Target, a flavoprotein domain-containing protein from Bacteria: MRFDKFSFGFLQIDGSTYEHDVVIDHGEIRKRKKRPLSVEEDIPWKCHRLVVGTGAYGKLPVMKEVRRKAERHKVKLVILPTIKAIKALQQGSEDTNAILHVTC

Starting binder, an antibody Fv with a heavy and a light chain: VH: EVQLLESGGGLVQPGGSLRLSCAASGFTVSDYLMGWVRQAPGKGLEWVSSIYGKRGSTYYADSVKGRFTISRDNSKNTLYLQMNSLRAEDTAVYYCAKRLGKNGTDNGLYWGQGTLVTVSS VL: DIQMTQSPSSLSASVGDRVTITCRASQYLLNGLNWYQQKPGKAPKLLIYSATSLESGVPSRFSGSGSGTDFTLTISSLQPEDFATYYCQQEVQPIFTFGQGTKVEIK

Modelled complex:
């Protein structure tokens, strides 16, 4: 999986353009709505590591219950501003899922 | 055809106020990242303020926070910059700017022609 | 907020010279960096977007390179119309942060 571009509101992955938040689940990309991240959302927990990109300024709220669930399931939760999340994903993606917020 | 037409510049005394307007055509202002960039005589480009999204999230340079307000009127497709408590260092050409891409395929900024603000006794 | 540092602040060159201007970002950008040309009395003109992509209508002597934090604008053979000031600008944040500019003057 290759991250080609990130700018405010815009993400390009493997030549495809996304103007919305995305979930990456075992290399498959799906849309998510702009919302605080909560356990009610379909979070791709079946991974060793879940990388959450919280936006250009890191303002996506991640609810406490998400962190607690990651601990219970022994998922390494990495929460970073989206550009830094992308850097982390480029450096290694084995058994890694992601949730990327593309605006603030 | 995209157009940005700035107006409202002029001569004003320190402590005074001006409102700049940027009339947009060829696109819907609320669909794009919009903002103001200024350039003092003989100086570089300095970002002033931006506004983004349906909710109108706003951002300000530290040099103008509390004095300047960015806004828009969607019924007139117009961007505004209300400038209060003006100082001599606010003297500049003020450009209205629009990010080219709505969908992220076009990048960079489209610029208006600018309007001159002179703050002088 | 992201800061952009250009080098050099100015340079003198002759027609036909290869010119290189650098821009360093205080934070990782991936390829979220644009280059502009500005002539006196005019609005800036987009040259390069996404670090390396040439804007339509821009001569092929202009090229951009780099990613991450270090970026370069190159003019392979300087022409008389290329004497101007050049700016880099980041697109990662919803603000229009520019480098301080590089003035290219005729020698």
């Amino acid at each position: 999986m290759r991250f080609d571009k990130f700018s405010f509101g815009f993400l390009q992955i493997d030549g495809s353009t996304y103007e919305h938040d995305v979930v990456i689940d075992h290399g498959e990309i799906r849309k998510r709505k702009k919302r605080p991240l909560s356990v009610e959302e379909d979070i791709p927990w079946k991974c060793h590591r879940l990388v959450v990109g919280t936006g250009a300024y890191g303002k996506l709220p991640v609810m406490k219950e998400v962190r607690r669930k990651a601990e219970r399931h022994k998922v390494k939760l990495v929460i970073l501003p989206t550009i830094k999340a992308i850097k982390a994903l480029q450096q290694g993606s084995e058994d890694t899922n992601a949730i990327l917020h593309v605006t603030c | 055809e995209v157009q940005l037409l700035e107006s409202g510049g002029g001569l004003v005394q320190p402590g005074g106020s001006l409102r700049l307007s940027c009339a947009a055509s060829g696109f819907t202002v609320s669909d794009y990242l919009m903002g103001w960039v200024r350039q003092a005589p003989g100086k570089g480009l300095e970002w002033v303020s931006s506004i983004y999204g349906k909710r109108g999230s706003t951002y300000y340079a530290d040099s103008v926070k509390g004095r300047f307000t960015i806004s828009r009127d969607n019924s007139k497709n117009t961007l505004y910059l209300q400038m209060n408590s003006l100082r001599a260092e606010d003297t500049a050409v003020y450009y209205c700017a629009k990010r080219l891409g709505k969908n992220g395929t076009d990048n960079g900024l489209y610029w208006g022609q600018g309007t001159l603000v002179t703050v002088s006794s | 907020d992201i800061q952009m540092t250009q080098s050099p602040s100015s340079l003198s060159a002759s027609v036909g010279d290869r010119v290189t201007i650098t821009c360093r970002a205080s934070q990782y950008l991936l390829n979220g960096l644009n280059w502009y040309q500005q002539k006196p009395g005019k609005a800036p003109k987009l040259l390069i977007y996404s670090a390396t992509s040439l804007e339509s209508g821009v001569p092929s002597r202009f090229s951009g390179s780099g990613s991450g934090t270090d970026f370069t604008l190159t003019i392979s053979s300087l022409q008389p119309e290329d004497f101007a000031t050049y700016y880099c600008q980041q697109e990662v944040q919803p603000i229009f942060t520019f480098g301080q500019g590089t003035k290219v003057e005729i020698k």

Residues were numbered sequentially along each chain shown, not by an antibody numbering scheme. The structures were computed, and every effect on binding was read from how a model judged the predicted interface; nothing here was measured.

The site centered on a strand segment of the target, with D4, K5, F6, S7 and F10 in strands and F8 and G9 in a loop between them. Helix residues I83, I86, K87 and Q90 flanked it on one side. Q12, T17, E19, K34, A56, Y57, T103 and C104 completed the surface. It was therefore largely greasy and aromatic, with scattered charges: positive at K5, K34 and K87, negative at D4 and E19.

In the starting model, the heavy chain covered F8, T103, C104 and E19, while the light chain covered K5, F6, Y57 and I83. Each mutant below was compared with the incumbent, the best design up to that point.

## Trial 1: heavy-chain Y52H + G104D

The interaction made by the heavy-chain Y52H + G104D mutant was predicted to lose a great deal of strength against the incumbent, which was kept. In the incumbent, Y52 in CDR-H2 packed against the target's F8 and T103, and G104 in CDR-H3 made a backbone H-bond to E19. The model could not place either new residue reliably, so there were no new contacts to compare. One possible reason is that D104 brought a negative charge close to the acidic E19, but the two mutations were not separated.

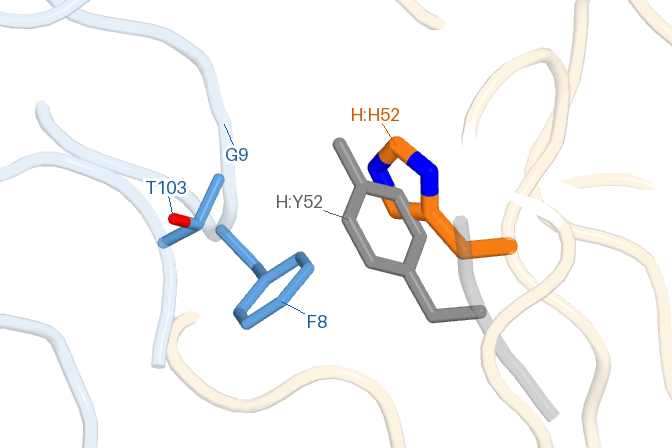
Close-up of heavy-chain Y52H with target residues F8, G9 and T103; the old side chain is gray, the new one orange and the target blue. In every panel, a dashed line is a polar contact in that particular model; the text counts only contacts that most of the models share.

## Trial 2: heavy-chain N103Y

Carrying heavy-chain N103Y, the binder was predicted to attach to the target with about equal firmness, and the incumbent stayed. N103, in CDR-H3, had made a backbone H-bond to the target's E19. Y103 lost that bond and only grazed the same residue. The larger aromatic ring found no substantial partner, and the lost bond probably counted for little in the prediction.

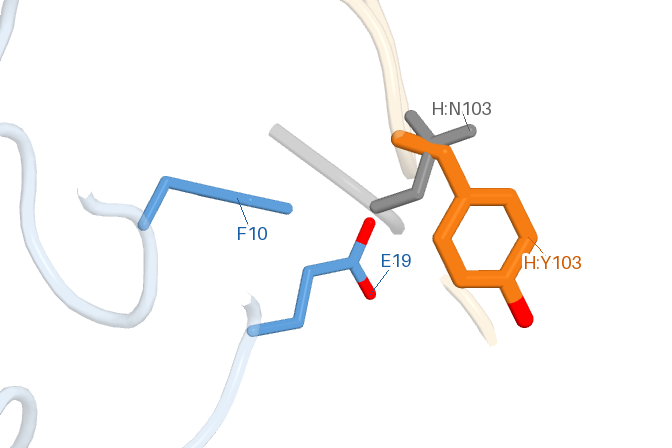
Close-up of heavy-chain N103Y with target residues F10 and E19.

## Trial 3: light-chain E91D

Following light-chain E91D, the complex with the target was predicted to be about equally stable, so the mutation was not carried forward. E91, in CDR-L3, packed against the target's S7 and shared a backbone-to-backbone H-bond with F8. D91 kept the F8 pairing and exchanged the S7 packing for an H-bond. Aspartate has the same charge on a shorter side chain, which may be why so little changed.

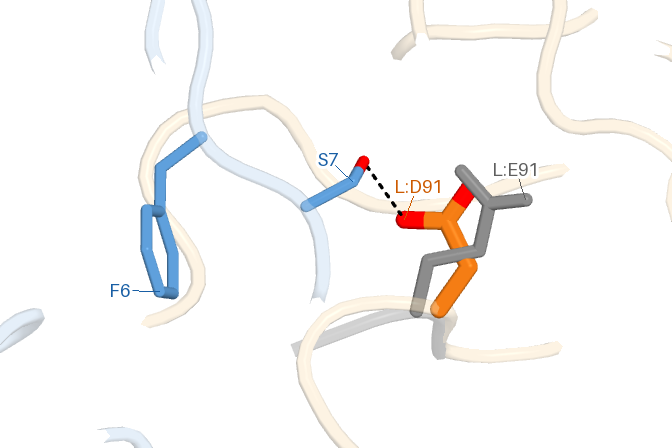
Close-up of light-chain E91D with target residues F6 and S7.

## Trial 4: light-chain G32V

On this binder, light-chain G32V was predicted to bind the target more loosely, and the incumbent was retained. G32, in CDR-L1, had only brushed F6. V32 lightly touched K5, F6 and S7, and heavy-chain N103 gained a backbone H-bond to T17. These contacts do not explain the loss. Valine is bulkier and less flexible than glycine, so a strained loop is possible, though the model did not show one directly.

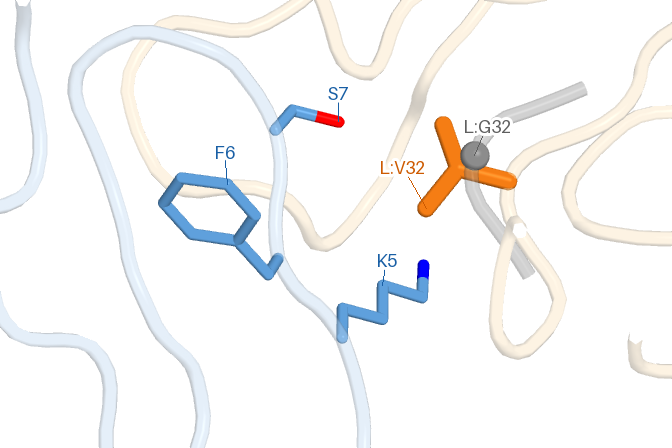
Close-up of light-chain G32V with target residues K5, F6 and S7.

## Trial 5: heavy-chain G104S + light-chain Q93L

Introduced into the incumbent, heavy-chain G104S + light-chain Q93L produced a predicted gain in binding to the target, and the double mutant became the new incumbent. S104 kept the CDR-H3 backbone H-bond to E19. In CDR-L3, Q93 had packed against Y57 alone, whereas L93 packed against both A56 and Y57. A greasy leucine plausibly suits that pair better than a polar glutamine, but the gain belongs to the two mutations together.

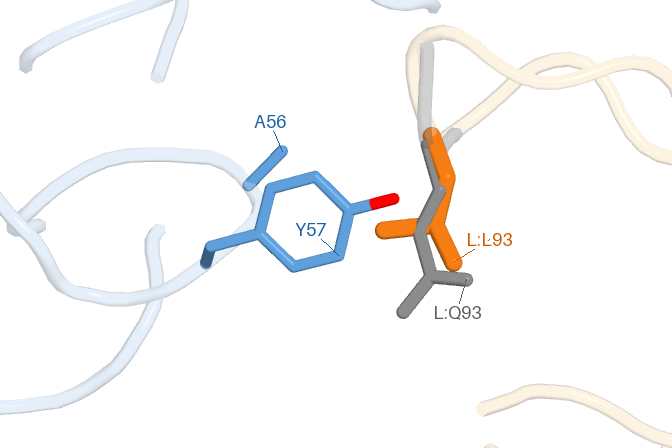
Close-up of light-chain Q93L with target residues A56 and Y57.

## Trial 6: heavy-chain S104N + light-chain V92F

When heavy-chain S104N + light-chain V92F was introduced into the incumbent, binding to the target was predicted to be severely weakened, and the pair was dropped. S104 had made its backbone H-bond to E19, and V92, in CDR-L3, had packed against F6 and I83. Neither replacement could be placed with confidence. Phenylalanine is much larger than valine and may have been too big for the space by F6 and I83, but the share of each mutation is unknown.

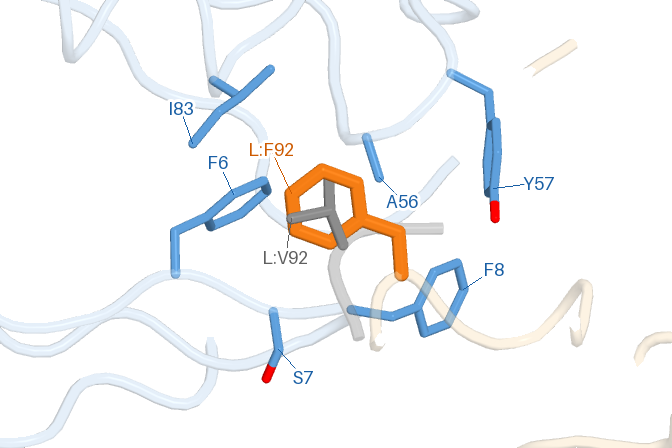
Close-up of light-chain V92F with target residues F6, S7, F8, A56, Y57 and I83.

## Trial 7: heavy-chain Y52F + light-chain I95E

The interaction made by the heavy-chain Y52F + light-chain I95E mutant was predicted to gain strength over the incumbent, and it took over that role. F52 kept the packing of Y52 against F8 and T103. In CDR-L3, I95 had scarcely met Y57, while E95 formed an H-bond with it. Elsewhere, heavy-chain T105 packed against Q12, and light-chain V92 gained a backbone-to-backbone H-bond with F8. The new polar contact at Y57 may have helped, but the two mutations were not tested apart.

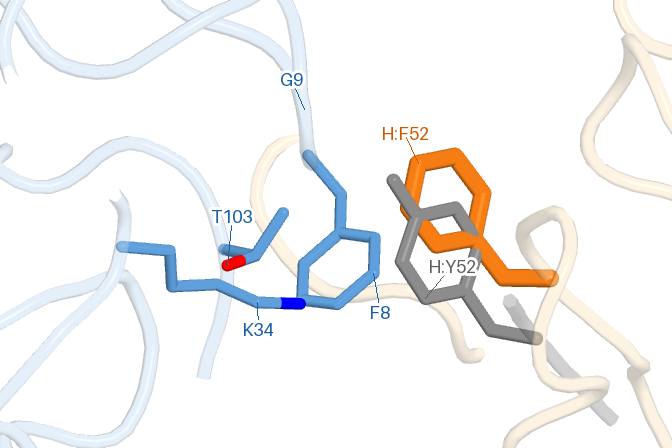
Close-up of heavy-chain Y52F with target residues F8, G9, K34 and T103.

## Trial 8: light-chain E91D

Carrying light-chain E91D, this time in the updated background, the binder was predicted to attach to the target more firmly, and the mutation was carried forward. E91 now had a salt bridge with K5 and packed against S7. D91 kept the salt bridge and added a backbone H-bond to S7. Heavy-chain T105 also packed against K5, and heavy-chain N107 formed an H-bond with S7. The shorter acid probably let the loop sit well while preserving the charge pairing. The same mutation had made no clear difference in trial 3, so its value seemed to depend on the surrounding residues.

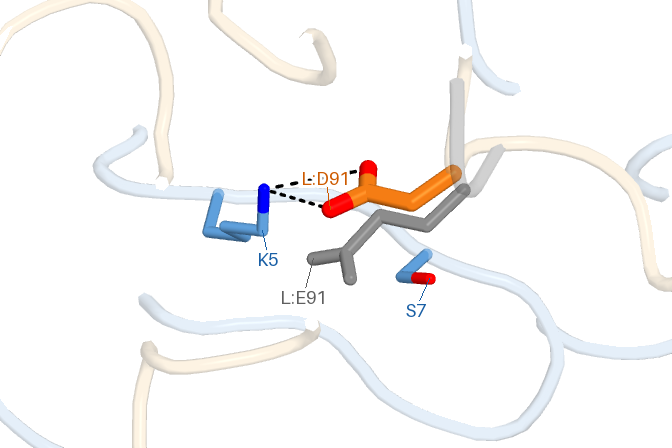
Close-up of light-chain E91D with target residues K5 and S7.

## Trial 9: heavy-chain R55D + T105G

Following heavy-chain R55D + T105G, the complex with the target was predicted to be more stable, and the double mutant became the incumbent. R55, in CDR-H2, had held no steady contact, whereas D55 formed a salt bridge with K34. In CDR-H3, T105 had packed against K5 and Q12, and G105 only skimmed K5, F10 and Q12. Heavy-chain F52 packed against T103. Replacing a positive side chain with a negative one near a lysine is a likely source of the gain, though T105G may have contributed.

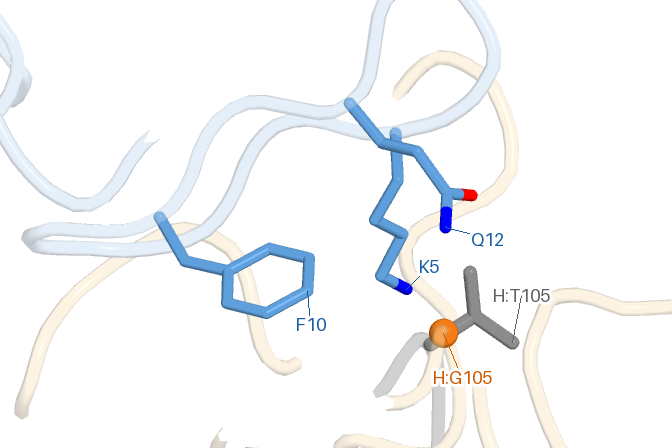
Close-up of heavy-chain T105G with target residues K5, F10 and Q12.

## Trial 10: light-chain L30D + N31W

On this binder, light-chain L30D + N31W was predicted to bind the target far more loosely, and the incumbent stayed. In CDR-L1, L30 had lightly touched F3, K5, F6, I83, I86 and Q90, and the N31 side chain had made an H-bond to the backbone of D4. D30 packed only against I83, and W31 held no steady contact. Heavy-chain K102 gained packing against E19, but heavy-chain Y59 lost Y57. A charged aspartate is poorly suited to a mostly greasy patch, and the D4 bond was gone too; the pair does not show which mattered more.

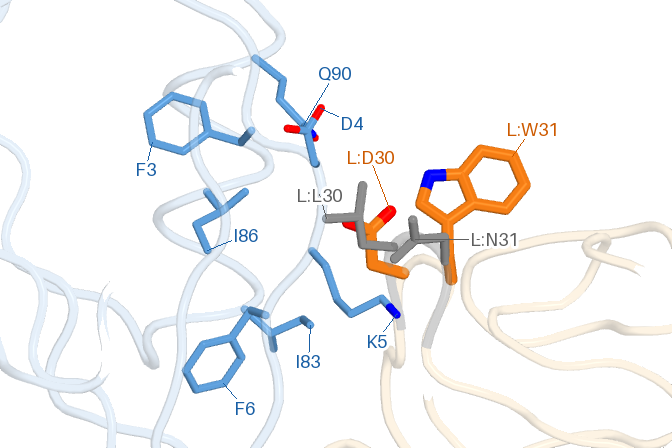
Close-up of light-chain L30D and N31W with target residues F3, D4, K5, F6, I83, I86 and Q90.

## Trial 11: heavy-chain N103Y

Introduced into the incumbent, heavy-chain N103Y produced no clear net change in predicted binding to the target, and it was not kept. N103 now made only faint contact with T17 and E19, and Y103 made only faint contact with T17. As in trial 2, the tyrosine ring gained no firm partner, which suggests that this side chain had little influence.

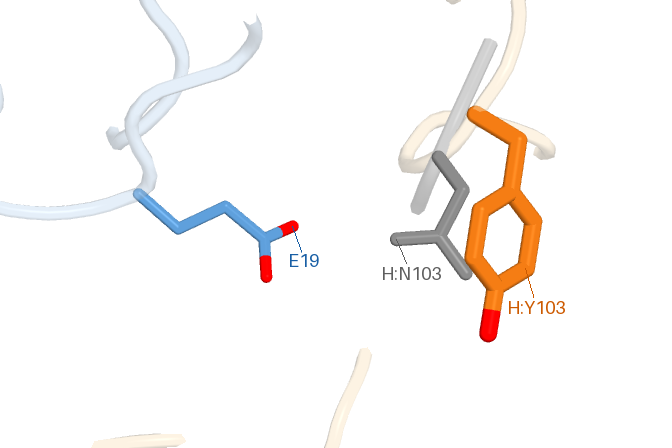
Close-up of heavy-chain N103Y with target residue E19.

## Trial 12: heavy-chain N107A

When heavy-chain N107A was introduced into the incumbent, binding to the target was predicted to improve, and the mutant became the new incumbent. N107, in CDR-H3, had packed against K5. A107 packed against F10 instead. A small, nonpolar alanine is probably a better neighbor for an aromatic ring than a polar asparagine.

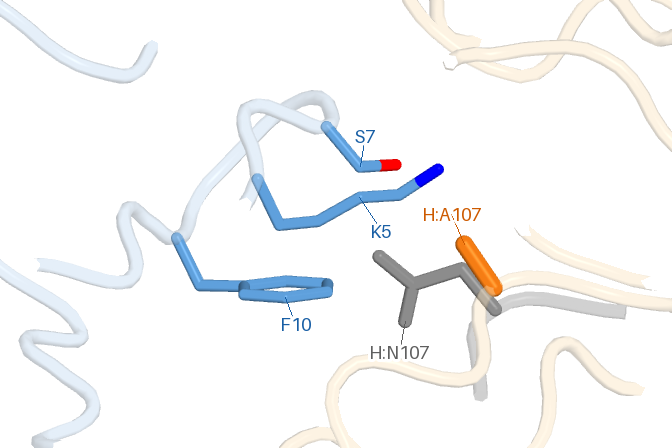
Close-up of heavy-chain N107A with target residues K5, S7 and F10.

## Trial 13: heavy-chain F52Y

The interaction made by the heavy-chain F52Y mutant was predicted to keep about the same strength as the incumbent, which remained in place. F52 had packed against F8, G9 and T103. Y52 still packed against F8 and G9, and its side chain made an H-bond to the backbone of G9, but the T103 packing was lost. Both residues supply an aromatic ring, and the new polar contact seems to have roughly offset the missing one.

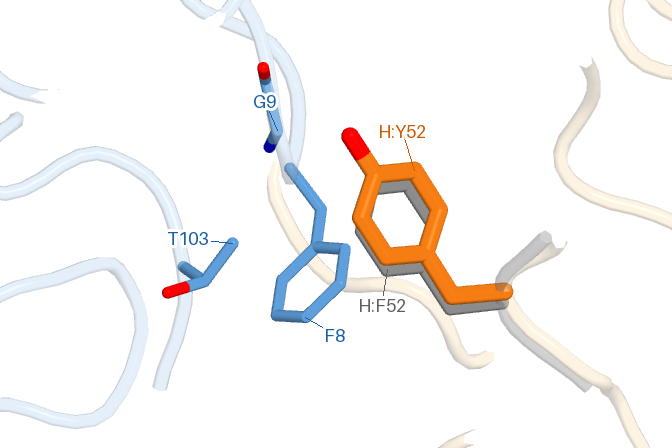
Close-up of heavy-chain F52Y with target residues F8, G9 and T103.

## Trial 14: light-chain L30V

Carrying light-chain L30V, the binder was predicted to attach to the target less firmly, and the incumbent was kept. L30 had touched six target residues lightly, from F3 to Q90. V30 packed more closely against I83 and I86. Light-chain S50 gained an H-bond to K5, while heavy-chain Y59 lost its packing against F8. Valine is greasy but smaller than leucine, so the likely cost was narrower coverage of the patch.

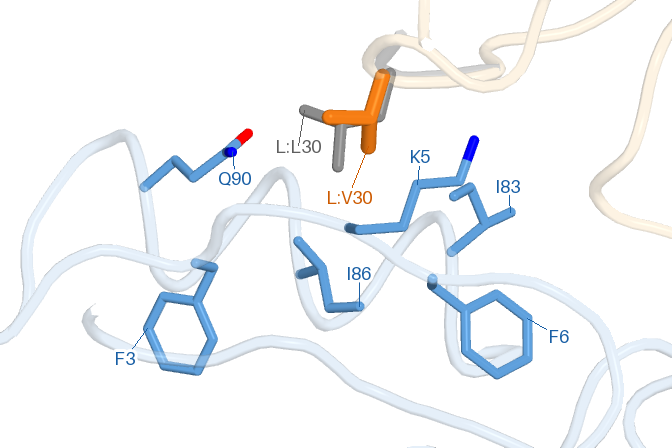
Close-up of light-chain L30V with target residues F3, K5, F6, I83, I86 and Q90.

## Trial 15: heavy-chain R99I

Following heavy-chain R99I, the complex with the target was predicted to be far less stable, and the mutation was rejected. The R99 side chain, in CDR-H3, had made H-bonds to S7 and to the backbone of F8 while packing against F10. I99 held no steady contact. Heavy-chain F52 also lost T103, and heavy-chain Y59 lost F8 and C104. Isoleucine has no polar group in its side chain and could not replace those H-bonds, which probably accounts for much of the loss.

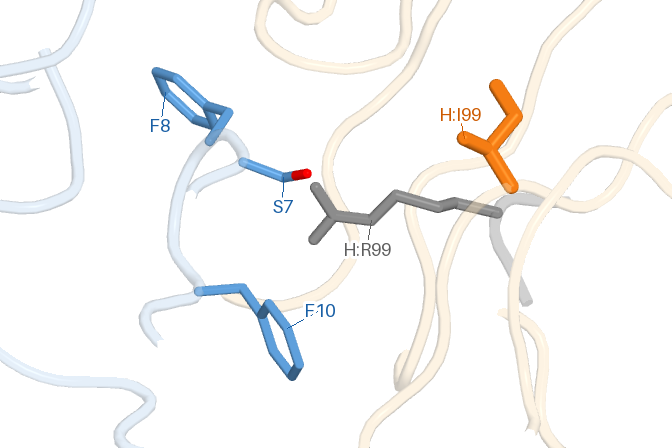
Close-up of heavy-chain R99I with target residues S7, F8 and F10.

## Trial 16: heavy-chain S104R + light-chain D91N

On this binder, heavy-chain S104R + light-chain D91N was predicted to bind the target more loosely, and the incumbent stayed. S104 had barely met Q12, and R104 barely met K5. D91 had held a salt bridge with K5 and a backbone H-bond to S7; N91 only brushed F6, S7 and F8. Light-chain L30 packed against K5, but heavy-chain R99 and A107 both lost F10. Asparagine has no charge to pair with K5, a plausible cause, although S104R could also have contributed.

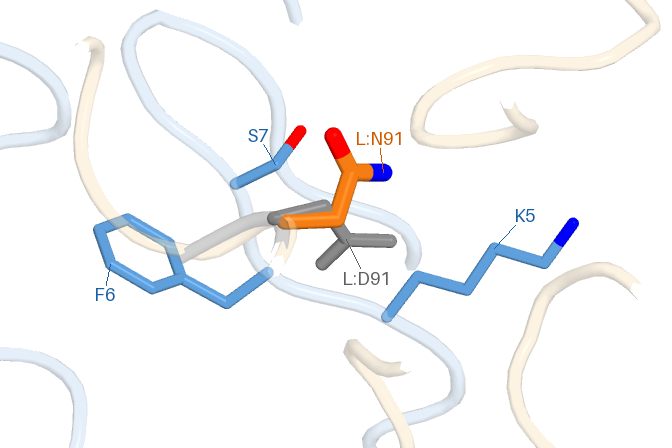
Close-up of light-chain D91N with target residues K5, F6 and S7.

## Trial 17: light-chain S50H

Introduced into the incumbent, light-chain S50H produced a large predicted loss in binding to the target, and it was dropped. S50, in CDR-L2, had barely reached K5. H50 packed against K5, as did light-chain L30, while heavy-chain A107 lost F10. The contacts do not account for so large a fall. The bulkier histidine may have disturbed the fit around K5, but that is only a guess.

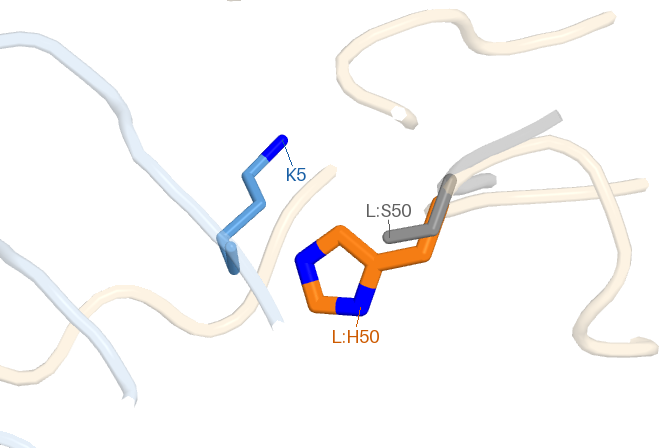
Close-up of light-chain S50H with target residue K5.

## Trial 18: heavy-chain R99Y

When heavy-chain R99Y was introduced into the incumbent, binding to the target was predicted to be severely weakened, and the incumbent was retained. Y99 kept an H-bond to S7 and packed against S7 and F10, but the R99 side chain's H-bond to the backbone of F8 was lost. Heavy-chain Y59 lost C104, heavy-chain A107 lost F10, and light-chain E95 lost its H-bond to Y57. Tyrosine offers a ring and a polar group but not arginine's length or charge, so it was probably only a partial substitute.

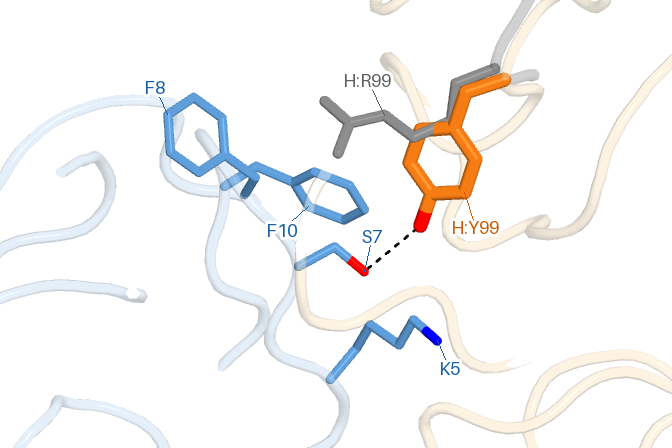
Close-up of heavy-chain R99Y with target residues K5, S7, F8 and F10.

## The final design

The best design overall was the mutant from trial 12. It carried heavy-chain Y52F + R55D + G104S + T105G + N107A and light-chain E91D + Q93L + I95E, and was predicted to bind far better than the starting design.

Final binder, heavy and light chains: VH: EVQLLESGGGLVQPGGSLRLSCAASGFTVSDYLMGWVRQAPGKGLEWVSSIFGKDGSTYYADSVKGRFTISRDNSKNTLYLQMNSLRAEDTAVYYCAKRLGKNSGDAGLYWGQGTLVTVSS VL: DIQMTQSPSSLSASVGDRVTITCRASQYLLNGLNWYQQKPGKAPKLLIYSATSLESGVPSRFSGSGSGTDFTLTISSLQPEDFATYYCQQDVLPEFTFGQGTKVEIK

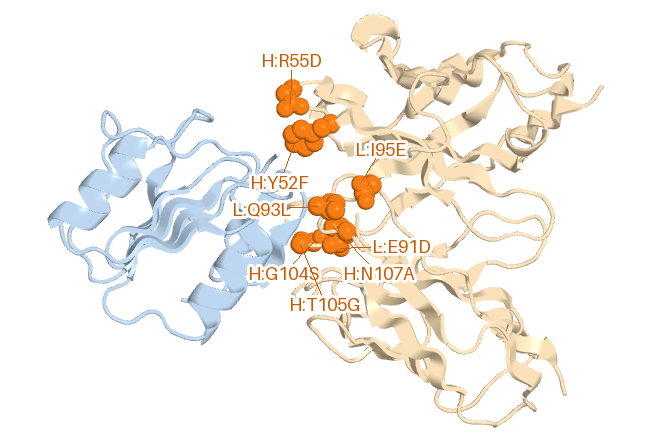
The whole final complex, with the target pale blue, the binder pale orange and the side chains that differ from the start shown as orange spheres.

## What this target wants from a binder

The predictions favored an arginine at heavy-chain 99, where it reached S7, F8 and F10; neither isoleucine nor tyrosine could stand in for it. They also favored an aromatic residue at heavy-chain 52, over F8 and G9, with phenylalanine and tyrosine about equal. A small, nonpolar alanine at heavy-chain 107 suited F10.

Acidic side chains appeared useful near the target's lysines. Light-chain D91 paired with K5, and heavy-chain D55 paired with K34, though the latter was tested only alongside T105G. Light-chain L93 by A56 and Y57, and E95 by Y57, also arrived in winning pairs, so their individual value is less certain.

In the light chain, the predictions favored keeping leucine at 30, glycine at 32 and serine at 50. V92 is best left alone as well, although its only replacement, phenylalanine, was tested together with another mutation. Heavy-chain 103 tolerated either asparagine or tyrosine. At heavy-chain 104, serine appeared in a winning pair, while aspartate, asparagine and arginine each appeared in losing ones, so a small residue is the cautious choice.

The main things to avoid were losing the R99 contacts, removing the negative charge facing K5, and putting a charge or extra bulk into the closely fitted light-chain loops.